Editing a nanobody against a clostridial DUF6973 protein

The target was a DUF6973 domain-containing protein from Clostridia.

Target sequence: MFVLNEQELFNQNLIKGLKAIWAGYKADTEDREKYNDSVLHNGNGDAFRHAYWNALMVKYIDYSWAYDWATAHEEGATGQPAIEKEMDLYNNMMGRTLVLGNESKSDEEIADIIQNAVRNGKMKRIVDNKLVPTNSEGEK

Starting nanobody, numbered sequentially along the chain: QVQLQESGGGLVQAGGSLRLSCAASGSISSDSIMGWYRQAPGKQREFVAISLGSYIFYAGSVKGRFTISRDNAKNTVYLQMNSLEPEDTAVYYCNVFDNRQSYWGQGTQVTVSA

Co-folded model of the target and the binder:
Amino acid sequence: MFVLNEQELFNQNLIKGLKAIWAGYKADTEDREKYNDSVLHNGNGDAFRHAYWNALMVKYIDYSWAYDWATAHEEGATGQPAIEKEMDLYNNMMGRTLVLGNESKSDEEIADIIQNAVRNGKMKRIVDNKLVPTNSEGEK
Amino acid sequence: QVQLQESGGGLVQAGGSLRLSCAASGSISSDSIMGWYRQAPGKQREFVAISLGSYIFYAGSVKGRFTISRDNAKNTVYLQMNSLEPEDTAVYYCNVFDNRQSYWGQGTQVTVSA
């Protein structure tokens, strides 16, 4: 079975790849503005970052590319515990879903939509090695 | 609005080194992605190395041999190419991705002889 990685996708369309990388940078920046460091790994901030990243990729590029890029990223991560990959794939999917019908909104409006979803338990985080719903813990 | 000028290409023996430079004229943001791409004859253009803030990404084939660096005061990006192989022979292009727009240089030829 043939599996694409991020580099292979990048070389297929350099501009779409640049947009995906930029979206990741924007998502990381916004995450650090909205959430305390304590929740950036496996917590509510982790969920926000992954979902917002995917939402921005759908807005900047399209759904199919966002899916392929995000999946290649998670599949290419070595040494990552299976539960973290499961969490990330779920939150990635949630971000792509929540932006549908909202693609014309500003990046900031989309960030608010994603944060509200996190706050209201619509995404996943890890507590005591279990997937549990997100909440508002760690919001700035 | 952004114009790019590459320099530093040329002919070098396998195992040698070259340093490429790319100067951008015009206004670019601190959040721009600057980087190097290459195109060998009969192949599509491929990513070599990019710089975005403190983040640096390399193609697998050049990791450990090539080093990208950036001088934001001069709007210039560099590519130090060490341990060159004949397979590195290509036209090397500079790209700036800024404000969702992509700007390309004219390219500089790198030829690595056996």

The structures and outcomes described here were all predicted by computation, and none was tested experimentally.

The first design made the edit I50K in the binder's CDR2, where isoleucine had rested against target I21. When it came to predicted binding, I50K made things far worse, and the starting design remained the current lead. The variant could not be placed reliably on the target, probably because a charged amine was a poor fit for this hydrophobic spot.

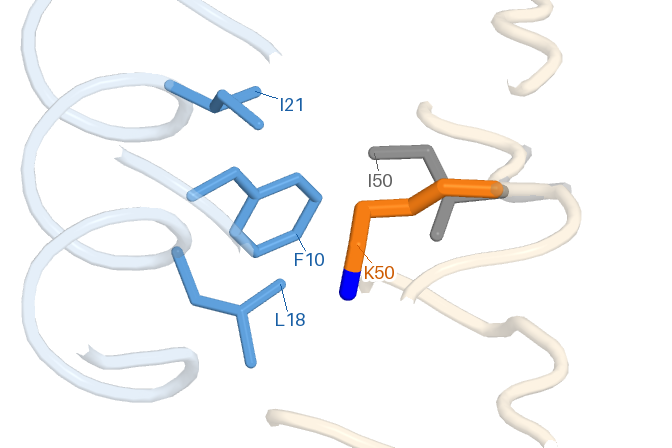
I50K laid onto the earlier pose, with the old side chain gray, the new one orange, and target F10, L18 and I21 blue. Only one of the repeated predictions is pictured each time, with dashes for its possible hydrogen bonds; the description keeps to bonds found in a majority of the models.

G53A/F57Y changed two CDR2 residues: G53 had no stable contact, and F57 only grazed target I21. Against the target, this variant was predicted to perform better than the current lead, and it took that place. A53 now met target Y25, and Y57 lay against target F2. Either added contact could have supplied the gain.

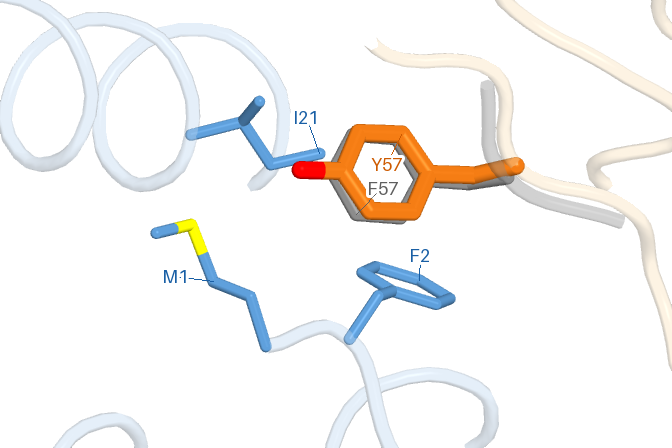
F57Y with target M1, F2 and I21.

I50M/Y58I, also in CDR2, replaced the isoleucine against target I21 and a tyrosine that brushed target Q7. The binder's modelled hold was far weaker, and both edits were dropped. M50 reached target F10, L18 and I21, while I58 skimmed target M1. Touching more residues did not ensure a better fit, although either edit could have caused the loss.

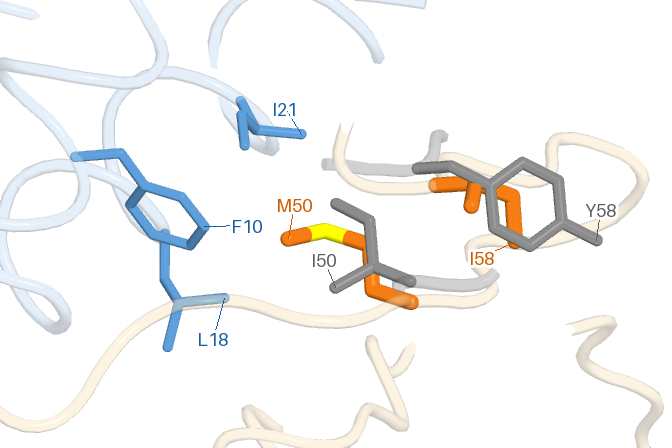
I50M/Y58I with target F10, L18 and I21.

L52Y altered the CDR2 leucine that leaned on target Y25. The change seemed to hurt predicted binding badly and was discarded. No reliable bound arrangement emerged, perhaps because the site could not accommodate a larger, rigid ring.

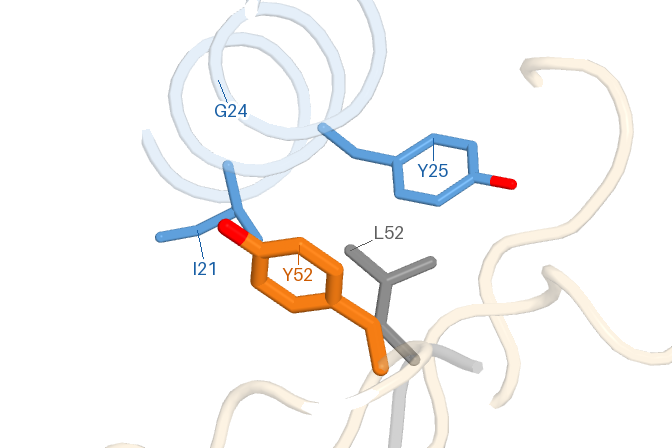
L52Y with target I21, G24 and Y25.

L52W/Y57D replaced the same leucine along with the CDR2 tyrosine against target F2. These edits within the binding region strongly disfavored computed binding, and the current lead stood. Again the binder could not be placed with confidence. Excess bulk at position 52 was a plausible cause, as was trading an aromatic contact for a charge at 57.

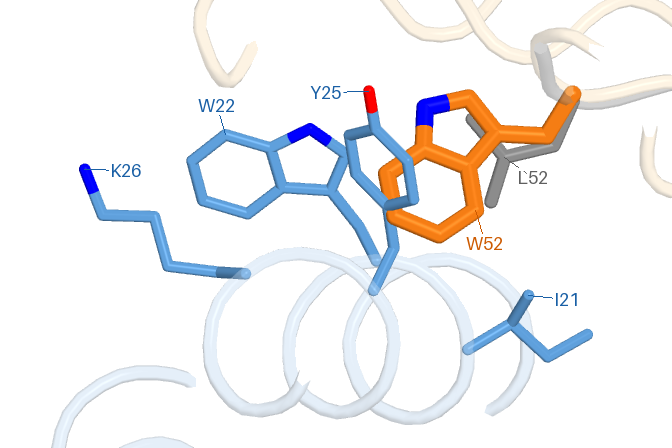
L52W laid onto the earlier pose, with target I21, W22, Y25 and K26.

S102A removed the hydroxyl from a CDR3 serine that lightly touched target I15. Benchmarked against the current lead, the variant ranked higher for predicted binding and was carried forward. A102 still only grazed target I15, but binder F47 and Y57 gained contact with target L4, and binder Y58 formed a backbone-to-backbone hydrogen bond with target F2. The local contact did not explain the gain, which may have been indirect.

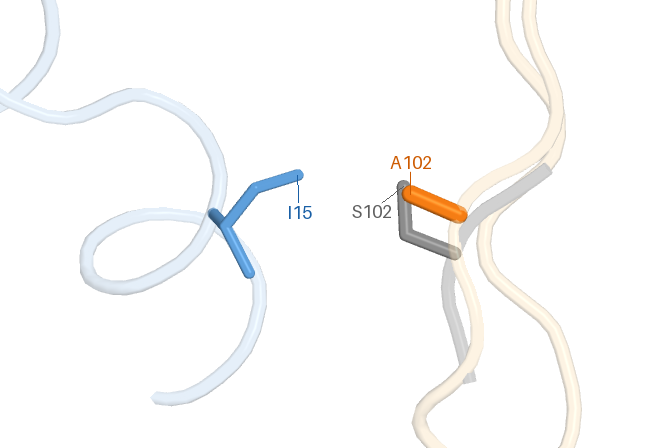
S102A with target I15.

L52F/Y55V changed two CDR2 residues lying against target Y25, of which Y55 also hydrogen-bonded to target D28. With this pair, predicted binding got worse, and neither edit was kept. F52 touched target I21 and Y25, V55 had no lasting contact, and binder I50 lost target I21. The ring may have crowded I50, but its effect could not be separated from the loss of Y55.

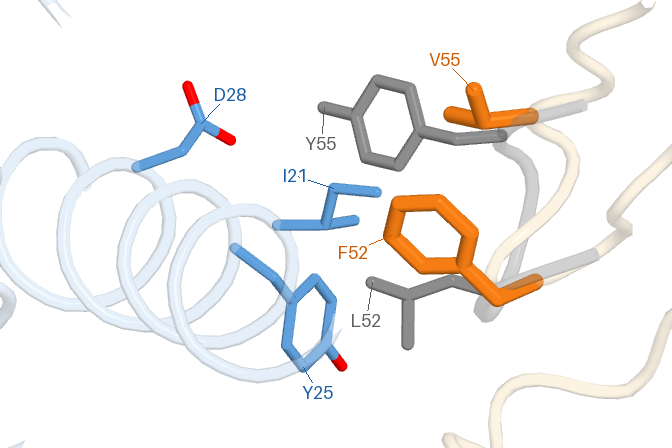
L52F/Y55V with target I21, Y25 and D28.

F97L replaced the CDR3 phenylalanine that sat on target L18 and K19. The variant performed far worse than the current lead in the prediction and was set aside. L97 retained both partners, though some distant contacts disappeared, including a hydrogen bond from binder Q44 to the backbone of target N11. The broad aromatic ring probably seated the binder in a way that leucine could not.

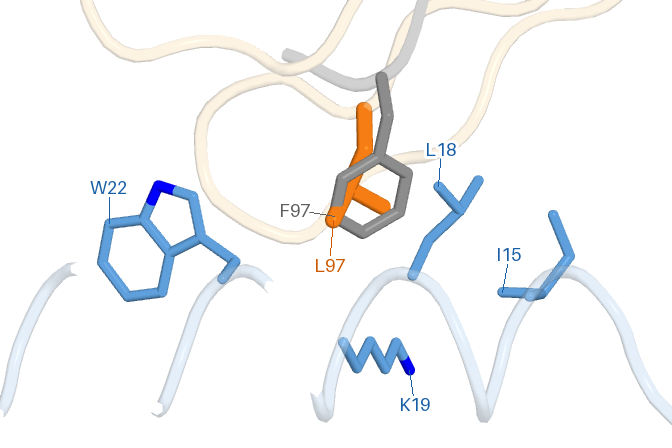
F97L with target I15, L18, K19 and W22.

Y58T/R100N involved two loops. In CDR2, Y58 had touched target M1 and bonded through its backbone to target F2; in CDR3, R100 had rested on target Y60. The binder's expected hold was about unchanged, so the current lead stayed. T58 kept target M1 without the backbone bond, and N100 merely brushed target K19, suggesting that the lost contacts had contributed little.

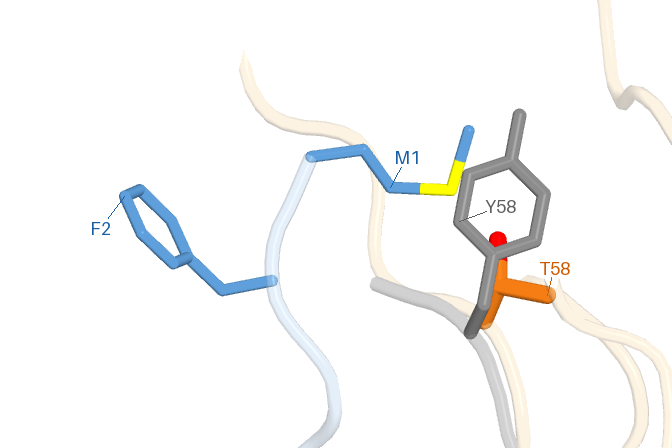
Y58T with target M1 and F2.

Y55E/F97M replaced the CDR2 partner of target Y25 and D28 and the CDR3 partner of target L18 and K19. The change seemed to hurt modelled binding and was not retained. E55 found no stable partner, and M97 held only target L18. Losing the ring at 97 was one likely cost, and placing an acid near target D28 was another.

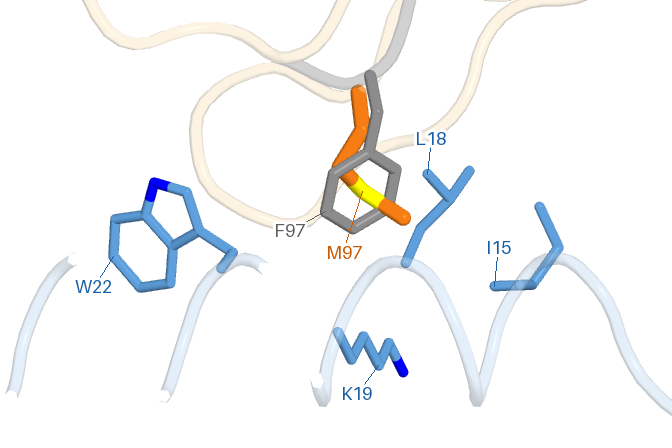
F97M with target I15, L18, K19 and W22.

D31E/I50P lengthened a CDR1 aspartate that touched and hydrogen-bonded to target Y25, and removed the CDR2 isoleucine against target I21. Together the edits heavily disfavored predicted binding and were dropped. The binder shifted on the target, with E31 only skimming target W22 and P50 making no steady contact. Proline may have distorted the strand, although its effect was not isolated.

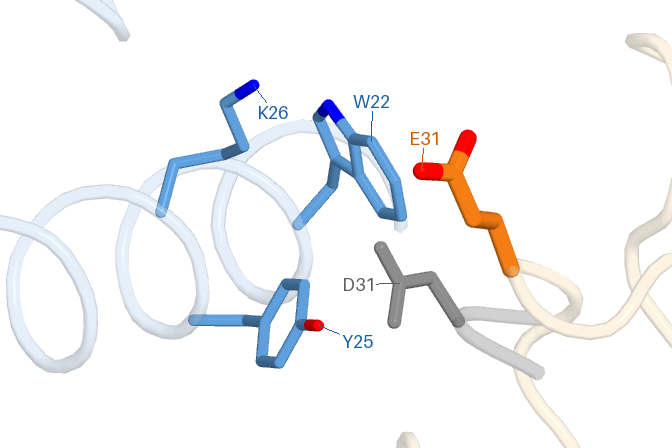
D31E with target W22, Y25 and K26.

Y58H changed only the CDR2 tyrosine that contacted target M1 and the backbone of target F2. Benchmarked against the current lead, it ranked about equally for computed binding and was not adopted. H58 kept target M1 but lost the hydrogen bond, which again appeared dispensable.

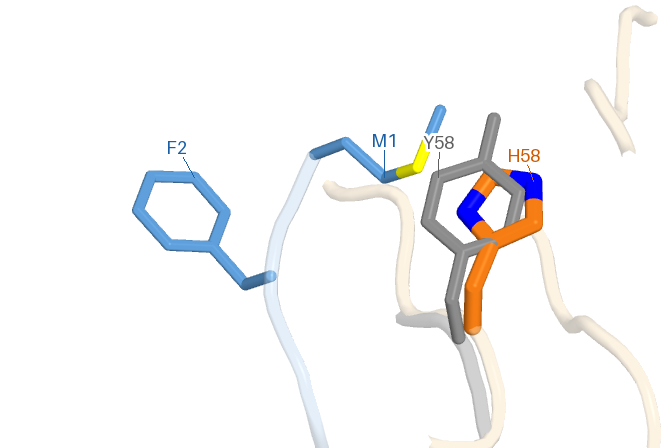
Y58H with target M1 and F2.

Y55R/R100M exchanged the CDR2 tyrosine at target Y25 and D28 and the CDR3 arginine at target Y60. For this pair, predicted binding got better, and the design became the current lead. R55 stayed against target Y25 and formed a salt bridge with target D28, while M100 nestled among target K19, W22 and Y60. Binder I50 also gained target F10, and binder L52 and Y57 gained target I21, as contacts with target L4 fell away. Charge pairing, broader hydrophobic contact or both could have been responsible.

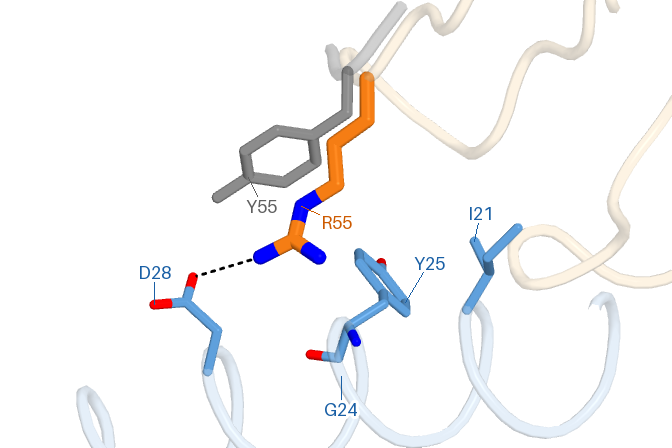
Y55R with target I21, G24, Y25 and D28.

R55K kept the positive charge of the CDR2 residue that engaged target Y25 and D28. Against the target, the variant was predicted to perform on par with the current lead, and arginine stayed. K55 made no persistent contact, so the salt bridge seemed unnecessary. This hinted that M100 had mattered in the previous gain, without proving it.

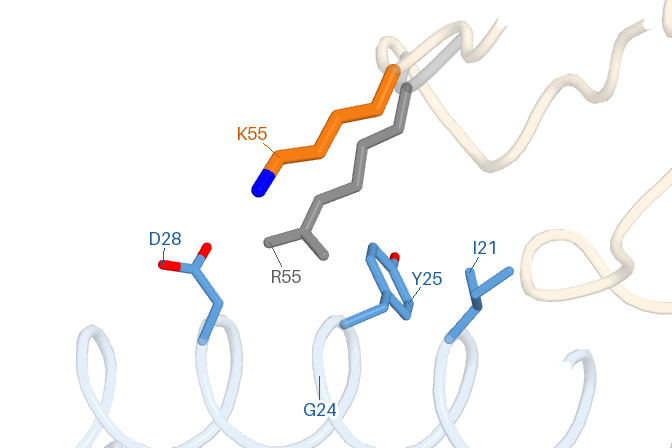
R55K with target I21, G24, Y25 and D28.

S54D/Q101E introduced acids at a CDR2 and a CDR3 position, neither in steady contact with the target. In this variant, the binder's computed hold was essentially unchanged, and the edits were left behind. Neither new residue engaged the target, which probably explained the tolerance.

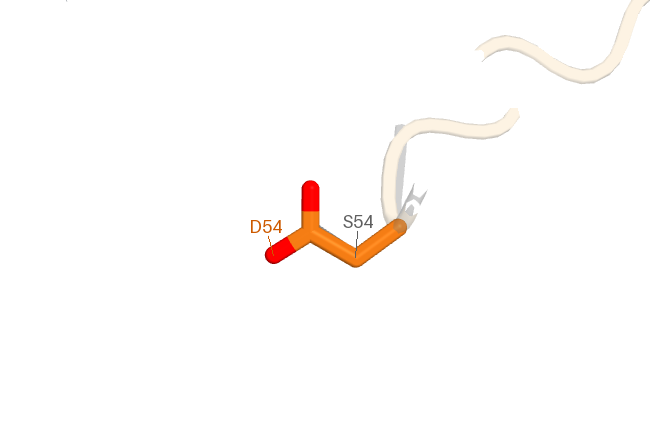
S54D, with no target residue near enough to be drawn.

L52A shortened the CDR2 leucine, which by now touched both target I21 and Y25. The change seemed to hurt predicted binding, so leucine remained. A52 scarcely reached target I21, binder R55 came off target Y25, and binder Y57 came off target I21. Since designs with aromatic rings here had also fared poorly, the site appeared to suit a medium-sized aliphatic side chain.

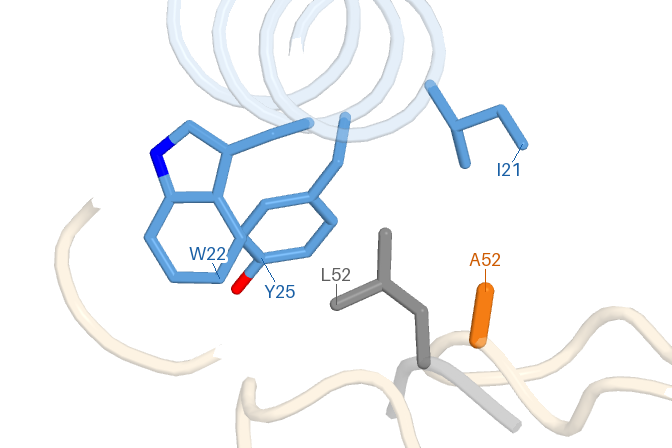
L52A with target I21, W22 and Y25.

D31I replaced the CDR1 aspartate that touched and hydrogen-bonded to target Y25 and, in the current lead, formed a salt bridge with target K26. This edit within the binding region had a roughly neutral influence on predicted binding and was not kept. I31 lay against target W22 and Y25, so hydrophobic contact may have offset the lost polar bonds.

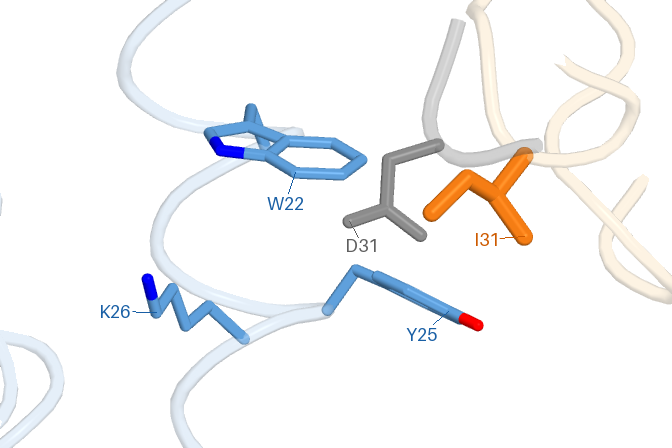
D31I with target W22, Y25 and K26.

The best design overall carried G53A/Y55R/F57Y/R100M/S102A. It was predicted to bind far better than the starting nanobody, with a confidently modelled interface.

Final sequence: QVQLQESGGGLVQAGGSLRLSCAASGSISSDSIMGWYRQAPGKQREFVAISLASRIYYAGSVKGRFTISRDNAKNTVYLQMNSLEPEDTAVYYCNVFDNMQAYWGQGTQVTVSA

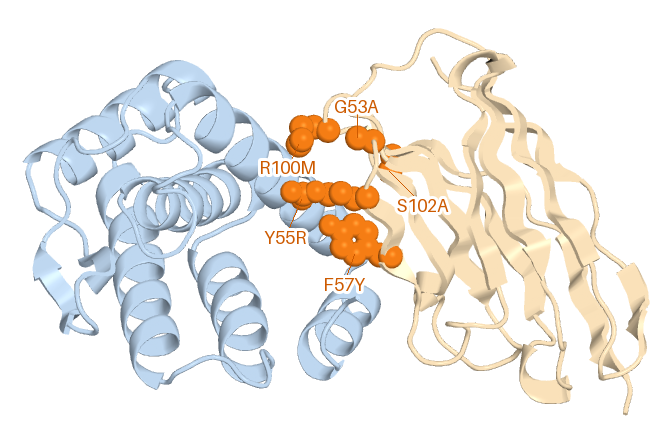
The final complex, with the target pale blue, the binder pale orange, and the side chains that differ from the start as orange spheres.

Taken together, the predictions favored a binder that covered the target's largely hydrophobic helical surface with closely fitted side chains. The binder's framework residues Y37, R45, F47 and W104 covered target F10 and L14 between them, and the backbones of binder F47 and G60 bonded to target N11 and Q7, respectively. Binder I33 met target L18 and W22. None of these positions was edited, so their preferences remained unknown.

Among the edited binder positions, the clearest preferences were leucine at 52, against target I21 and Y25, and phenylalanine at 97, against target L18 and K19. Isoleucine at 50, against target F10 and I21, was also favored, since every design replacing it ranked far lower. Alanine at 102 helped on its own, whereas A53 with Y57, and R55 with M100, earned credit only as pairs. Positions 31, 54, 58 and 101 tolerated at least some change, and neither salt bridge appeared essential. The predictions argued against lysine and probably proline or methionine at 50, an aromatic ring or alanine at 52, and loss of the ring at 97. Less certainly, they also argued against valine or glutamate at 55 and aspartate at 57.